A lysine on one strand of the Lon proteolytic domain of Sorangium cellulosum Lon protease 2 was the landmark of this site: it held a pair of aspartates from a 74-residue minibinder in salt bridges, near a patch of leucine and proline. The structures here were all computed, and every effect on binding was judged from a predicted interface rather than measured.

Target sequence: TLQPGVATGLAWTPAGGEILFIEATKMPGKGNVVLTGNMRNVMQESASTAVSFVRSKADRLHLDPEWLKEIDLHVHIPQHGTPKDGPSAGVTMFAAVASLLLGAPVRSDVAMTGEISLRGRVMPVGGVKEKLLAAHRAGIRHVLIPAKNRRDLEDVPQDVKDQIKITMVSSMEEILPLVLEP

Starting binder: QSFAEYAREQREAYAERVKGLLPDIRAKKLELLERLLEAREADPDFPGRPDIEDLDRLVDFQARLLGIPDERRQ

Structure prediction before any mutation:
Amino acid sequence: TLQPGVATGLAWTPAGGEILFIEATKMPGKGNVVLTGNMRNVMQESASTAVSFVRSKADRLHLDPEWLKEIDLHVHIPQHGTPKDGPSAGVTMFAAVASLLLGAPVRSDVAMTGEISLRGRVMPVGGVKEKLLAAHRAGIRHVLIPAKNRRDLEDVPQDVKDQIKITMVSSMEEILPLVLEP
Amino acid sequence: QSFAEYAREQREAYAERVKGLLPDIRAKKLELLERLLEAREADPDFPGRPDIEDLDRLVDFQARLLGIPDERRQ
Repeated sequence: TLQPGVATGLAWTPAGGEILFIEATKMPGKGNVVLTGNMRNVMQESASTAVSFVRSKADRLHLDPEWLKEIDLHVHIPQHGTPKDGPSAGVTMFAAVASLLLGAPVRSDVAMTGEISLRGRVMPVGGVKEKLLAAHRAGIRHVLIPAKNRRDLEDVPQDVKDQIKITMVSSMEEILPLVLEP
Repeated sequence: QSFAEYAREQREAYAERVKGLLPDIRAKKLELLERLLEAREADPDFPGRPDIEDLDRLVDFQARLLGIPDERRQ
């Protein structure tokens, strides 16, 4: 079982698909968000979007907005090869941050990929085949992908699709109930 | 499978899952399922159709946010 604040993502690099664990932590502070690790400059906007979305839904998530002003958040993206598809870990950062703030672990048997928008949309990414192959090699049985990547599943071997439950998502609001432990 | 057939199957499956809940709670959760199915029908990309386990998670999460308990008949 993962600790709250850890989410499993999928990256697409020149070496193929890879599993990665994005970690979020919190400490007393003034509402700052620090991003560290691989591709941090490219991912800064995605991290800010993820945190802003959680803050915008604080009432629906039963989070105290005054408390959120009194903590700092650190999000770390582990080192791996340079991803080919840019900021495709947006949904993963969102899940990690929400998991941390709600105190609810992310399911260890689920991985996810997707770019996020300020309006709460899940946007398409590259490397879906390579990402699903990596999830399959790692024994992951449930993968969330953007709904707009549906056609990319045509390139995925059928035996992989038979062994992995693939759930397509189009909204960031769909992510949490699918990935958080009760 | 048409969306109408999918939706009918999910309504039937979900009604069975919530059969043991107190009647007013069951009615509220059935209403949440209807809203979820309506949002799916309106989706222009017609995504993969979530199975009943995923739908149950989505409904239960929304119910928690609205303060709807998960009480069963004694």

That lysine was target K165, and its partners were binder D51, in a loop, and D54, in helix 3. Further along that helix, L58 and F61 covered the target's L176, P177 and L178 patch, and L65 rested against target R60. From helix 2, binder R40 paired with target E174. Each variant below was compared with the baseline, meaning the best design up to that point.

## Variant 1: D45F

Binding was evaluated for D45F, which was predicted neither to help nor to hurt. Binder D45, in the loop, had only grazed target K148. With phenylalanine there, the binder could not be placed reliably, so no new contacts could be read. The baseline stayed.

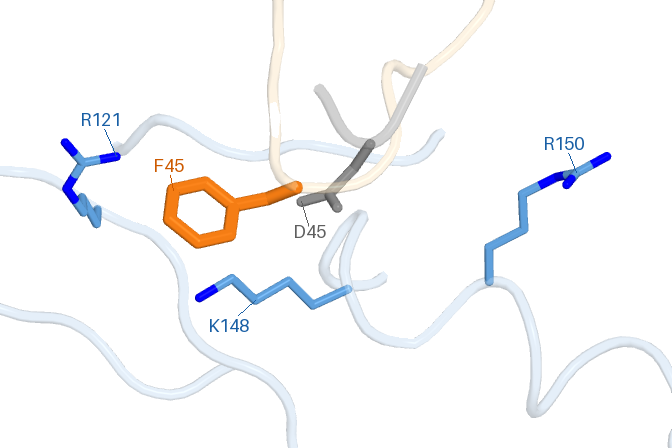
D45F near target R121, K148 and R150, with the old side chain gray, the new one orange and target residues blue. Here and below, any dashes link polar atoms that lie close in one sampled model; the discussion ignores those that don't recur across predictions.

## Variant 2: F46T

Under F46T, the modelled interaction with the target was disfavoured. The binder's loop residue F46 had no consistent target contact, and the threonine version gave no trustworthy pose. A large ring may have supported the loop in a way a small, branched side chain could not. F46 stayed.

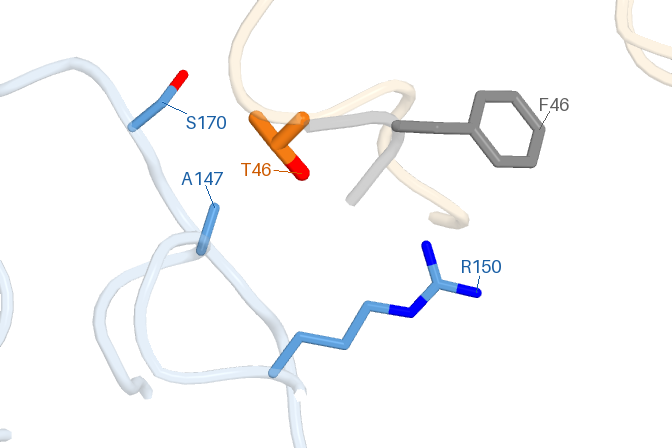
F46T with target A147, R150 and S170.

## Variant 3: F46Y+Q62D

I'd call F46Y+Q62D a winner for predicted binding, by a wide margin. In the binder's loop, Y46 lay against target S170, where phenylalanine had lacked a regular partner. In helix 3, Q62 had only brushed target R60, whereas the negatively charged D62 formed a salt bridge with it. Binder D43 also paired with target R121, and binder R57 met target L178.

Both changes made chemical sense: tyrosine kept the ring while adding a polar tip, and aspartate complemented an arginine. Since they arrived together, neither could take sole credit. Both entered the baseline.

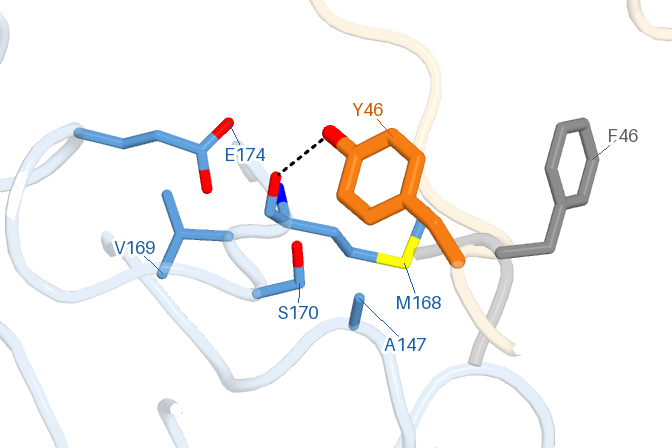
F46Y, with the old binder laid onto the new pose, beside target A147, M168, V169, S170 and E174.

## Variant 4: R40Y

With R40Y included, the binder was predicted to track the baseline closely. This helix 2 position gave up its salt bridge to target E174 for a glancing contact. Binder Y46 gained contact with target V169 and E174, hydrogen bonding to the latter, while binder D45 lost target K148 and binder R57 lost target L178. The gains and losses may have cancelled, and the substitution was not kept.

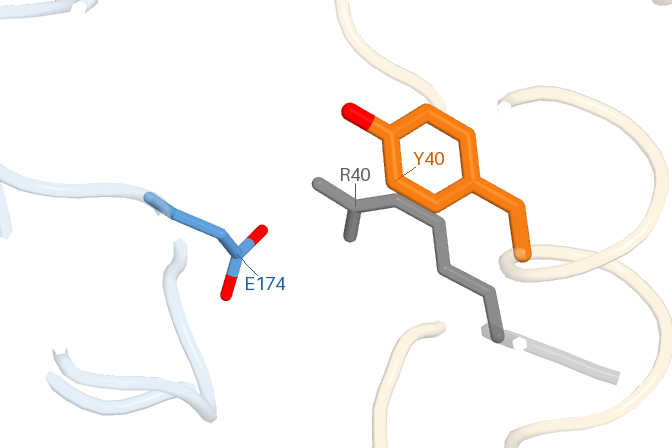
R40Y beside target E174.

## Variant 5: L58M

It seemed that L58M, placed in the baseline, was strongly unfavourable to computed binding. Binder L58, in helix 3, had sat against target E174 and P177, and with methionine no dependable pose emerged. Both side chains are hydrophobic, so I suspect that leucine's compact, branched shape fitted better than a longer, flexible chain. L58 stayed.

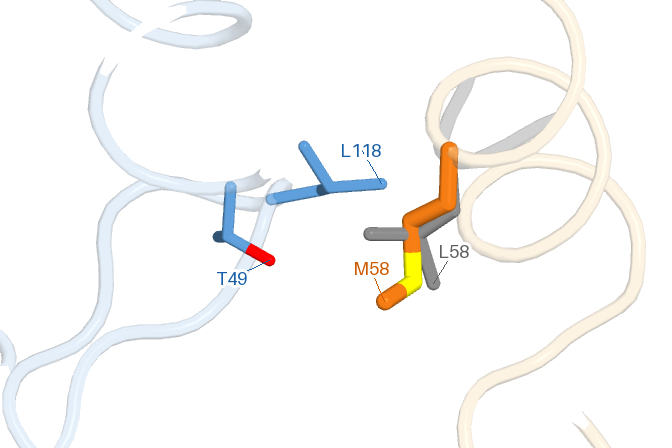
L58M, with the old binder laid onto the new pose, and target T49 and L118.

## Variant 6: P50L

When binding was modelled for P50L, it helped. The binder's loop proline had made no lasting target contact, and leucine only just reached target T167. Elsewhere, binder D45 gained a backbone hydrogen bond with target R150, and binder R57 and R64 met target P177 and P182 respectively, although binder L58 left target E174. Removing proline's backbone constraint may have let the loop and helix settle differently. P50L was carried forward.

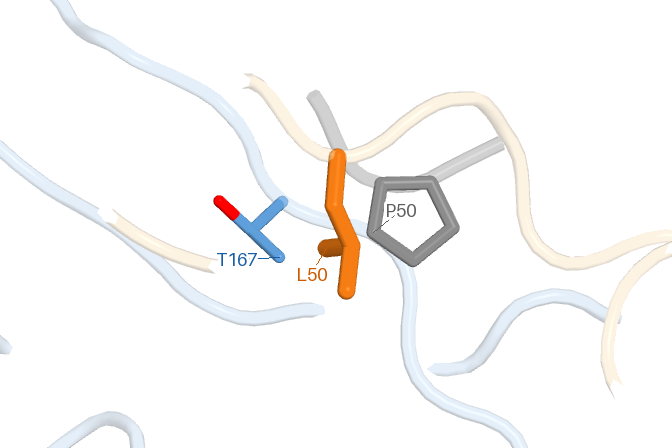
P50L beside target T167.

## Variant 7: R57I+R64W

Under R57I+R64W, the predicted interaction was heavily disfavoured. In binder helix 3, R57 had lain against target R107, P177 and L178, and R64 against target P182. Removing the like-charge pairing with target R107 might have looked attractive, but the variant could not be positioned with confidence. Arginine's long side chain offers packing as well as charge, which may have mattered, though either substitution could have been responsible. Neither was kept.

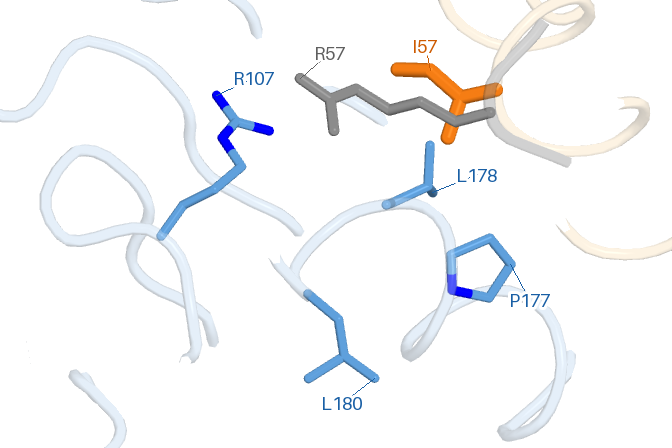
R57I with target R107, P177, L178 and L180.

## Variant 8: F3P

I'd call F3P a loser for predicted binding. Neither residue at this helix 1 position engaged the target. Binder P47 gained contact with target A147 and M168, but binder D45, R57 and L58 lost their links to target R150, P177 and L178 respectively. Proline may have altered the start of the helix or removed internal packing, shifting the interface indirectly. F3 stayed.

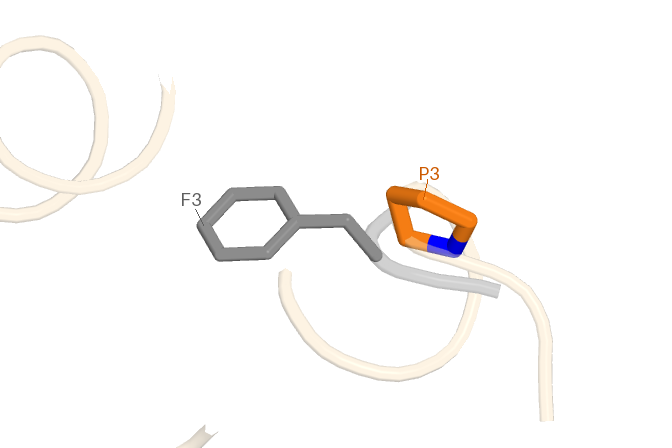
F3P, with no target residue close enough to draw.

## Variant 9: E12A

With E12A included, the binder was predicted to fall far below the baseline. Binder E12, in helix 1, had no persistent target partner, yet the alanine version had no reliable placement. The contacts did not explain this result, and E12 stayed.

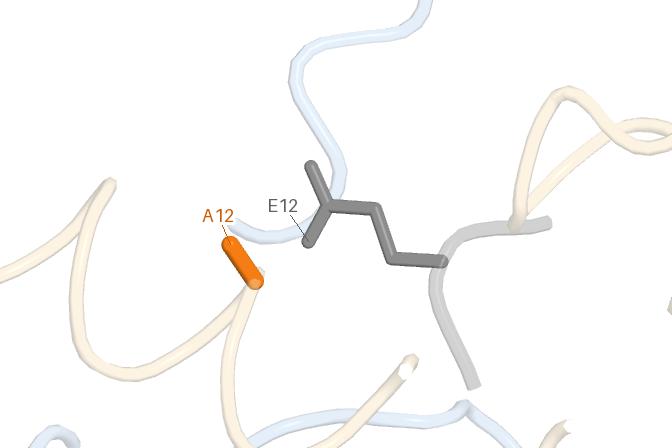
E12A, with the old binder laid onto the new pose and no target residue near enough to show.

## Variant 10: E53Y

It seemed that E53Y was unfavourable to modelled binding. Binder E53, in helix 3, had lightly touched target K165, while tyrosine found no regular partner. Binder R57 exchanged its packing against target R107 and P177 for hydrogen bonds to the backbone of target P177 and L180. Target R150 lost its bond to binder D45 and met binder P47 instead. Removing negative charge near the lysine plausibly contributed, and the substitution was dropped.

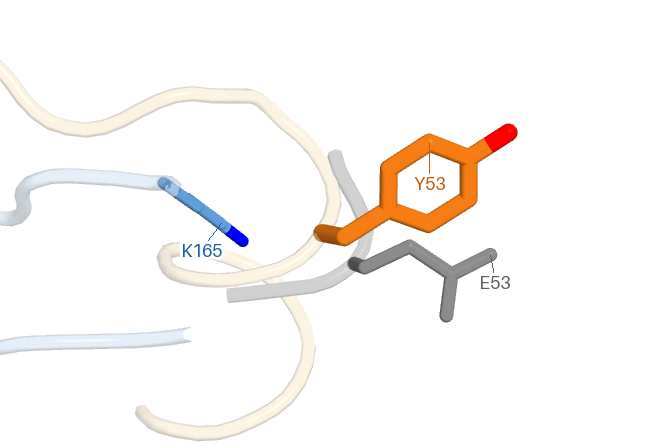
E53Y beside target K165.

## Variant 11: A7L

Binding was computed for A7L, which helped slightly. Neither alanine nor leucine at this helix 1 position held a target contact, and the backbone hydrogen bond between binder D45 and target R150 disappeared. Better packing within the binder was possible, but the interface offered no explanation. A7L joined the baseline.

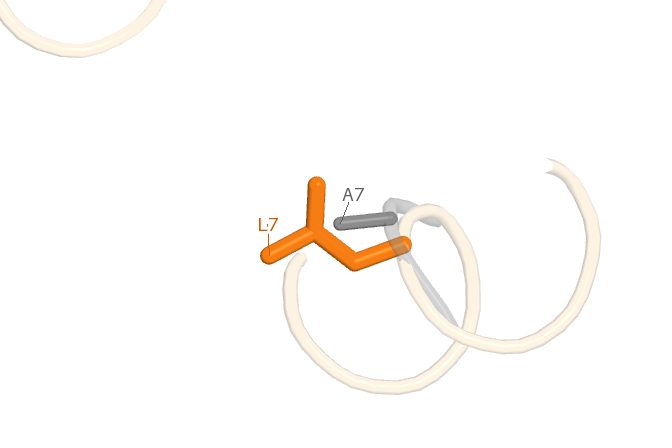
A7L, with no target residue within drawing range.

## Variant 12: K29R

Under K29R, the computed interaction was disfavoured. This helix 2 substitution preserved the charge, and neither side chain settled on the target. Binder Y46 gained contact with target A147 and M168, including a hydrogen bond to the latter's backbone. However, binder D45 lost target S170, and binder R57 lost its packing against target R107 and L178. The effect was presumably indirect, and K29 stayed.

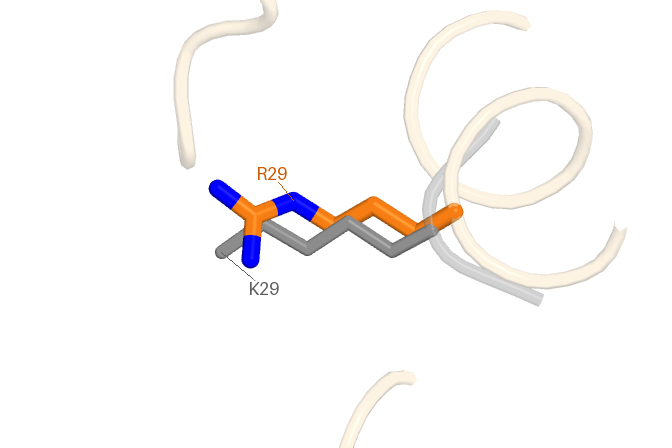
K29R, with no target residue close enough to appear.

## Variant 13: R40L

I'd call R40L a narrow winner for predicted binding. Binder R40 had formed a salt bridge with target E174 and a hydrogen bond to the backbone of target M168, and leucine kept neither. In return, binder D45 met target A147, and binder Y46 lay against target R150 and M168. A smaller residue on helix 2 may have left the loop more room to settle. R40L was carried forward.

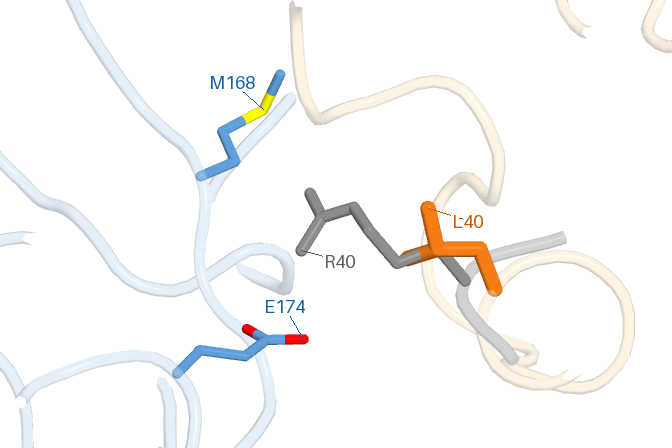
R40L with target M168 and E174.

## Variant 14: D62H

With D62H included, the binder was expected to underperform the baseline slightly. The salt bridge from helix 3 to target R60 vanished, and histidine, usually uncharged, found no replacement. Binder Y46, R64 and L65 also lost contact with target M168, P182 and R60 respectively. This suggested a modest benefit from the aspartate in this background, and D62 stayed.

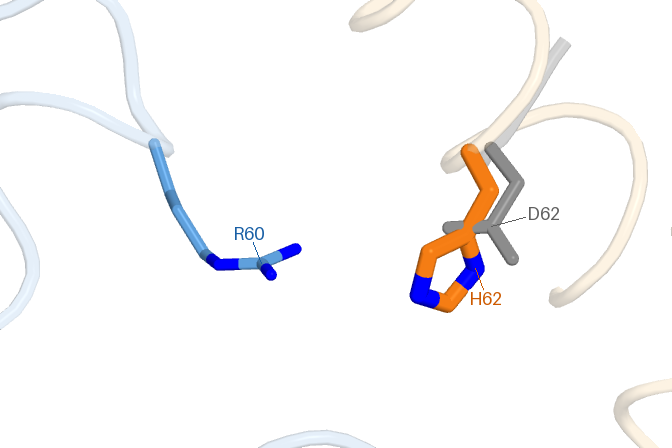
D62H beside target R60.

## Variant 15: L40Y

It seemed that L40Y, placed in the baseline, was unfavourable to predicted binding. Unlike leucine, tyrosine reached from helix 2 to touch and hydrogen bond with target E174. Binder P47 gained contacts with target A147 and R150, while binder D45 and Y46 respectively lost theirs. Tyrosine had roughly matched arginine earlier, and leucine had edged past arginine, so the results were consistent with the loop's arrangement mattering more than a direct bond from this position. L40 stayed.

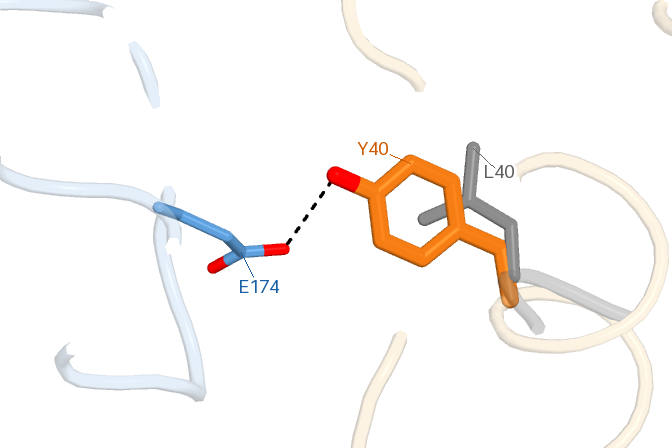
L40Y beside target E174.

## The final design

The best design carried A7L+R40L+F46Y+P50L+Q62D. It was predicted to bind far better than the start, with a confidently modelled interface.

Final binder: QSFAEYLREQREAYAERVKGLLPDIRAKKLELLERLLEALEADPDYPGRLDIEDLDRLVDFDARLLGIPDERRQ

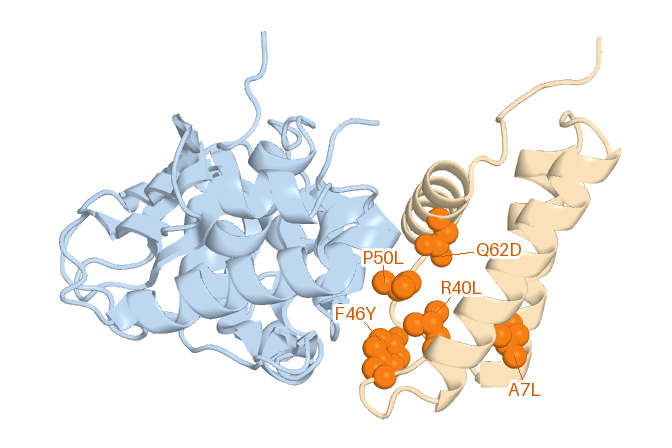
The whole final complex, with the target pale blue, the binder pale orange and side chains that differ from the start as orange spheres.

## What this target wanted

The predictions favoured acidic side chains facing the target's basic residues. Binder D51, E53 and D54 gathered around target K165, binder D43 and D45 paired with target R121, D45 also reached target K148, and binder D62 paired with target R60.

Helix 3 supplied the main hydrophobic face. Binder L58 and F61 covered target L176 to L178, and binder L65 lay against target R60 and L61, with the long side chains of binder R57 and R64 adding packing alongside. In the loop, the models favoured an aromatic residue at binder position 46, where tyrosine met target R150 and M168. Binder R49 ran along target M168 to S170 and paired with target E174, while leucine was narrowly preferred at binder position 40. Several of these residues, including binder R49, D54 and F61, were never varied, so their roles rested on modelled contacts alone.

The predictions argued against methionine at binder position 58, threonine at 46, replacing both arginines at 57 and 64, and trading the acids at 53 or 62 for the rings tried there. They also disfavoured F3P, E12A and K29R, so a position without a target contact was not necessarily free to change.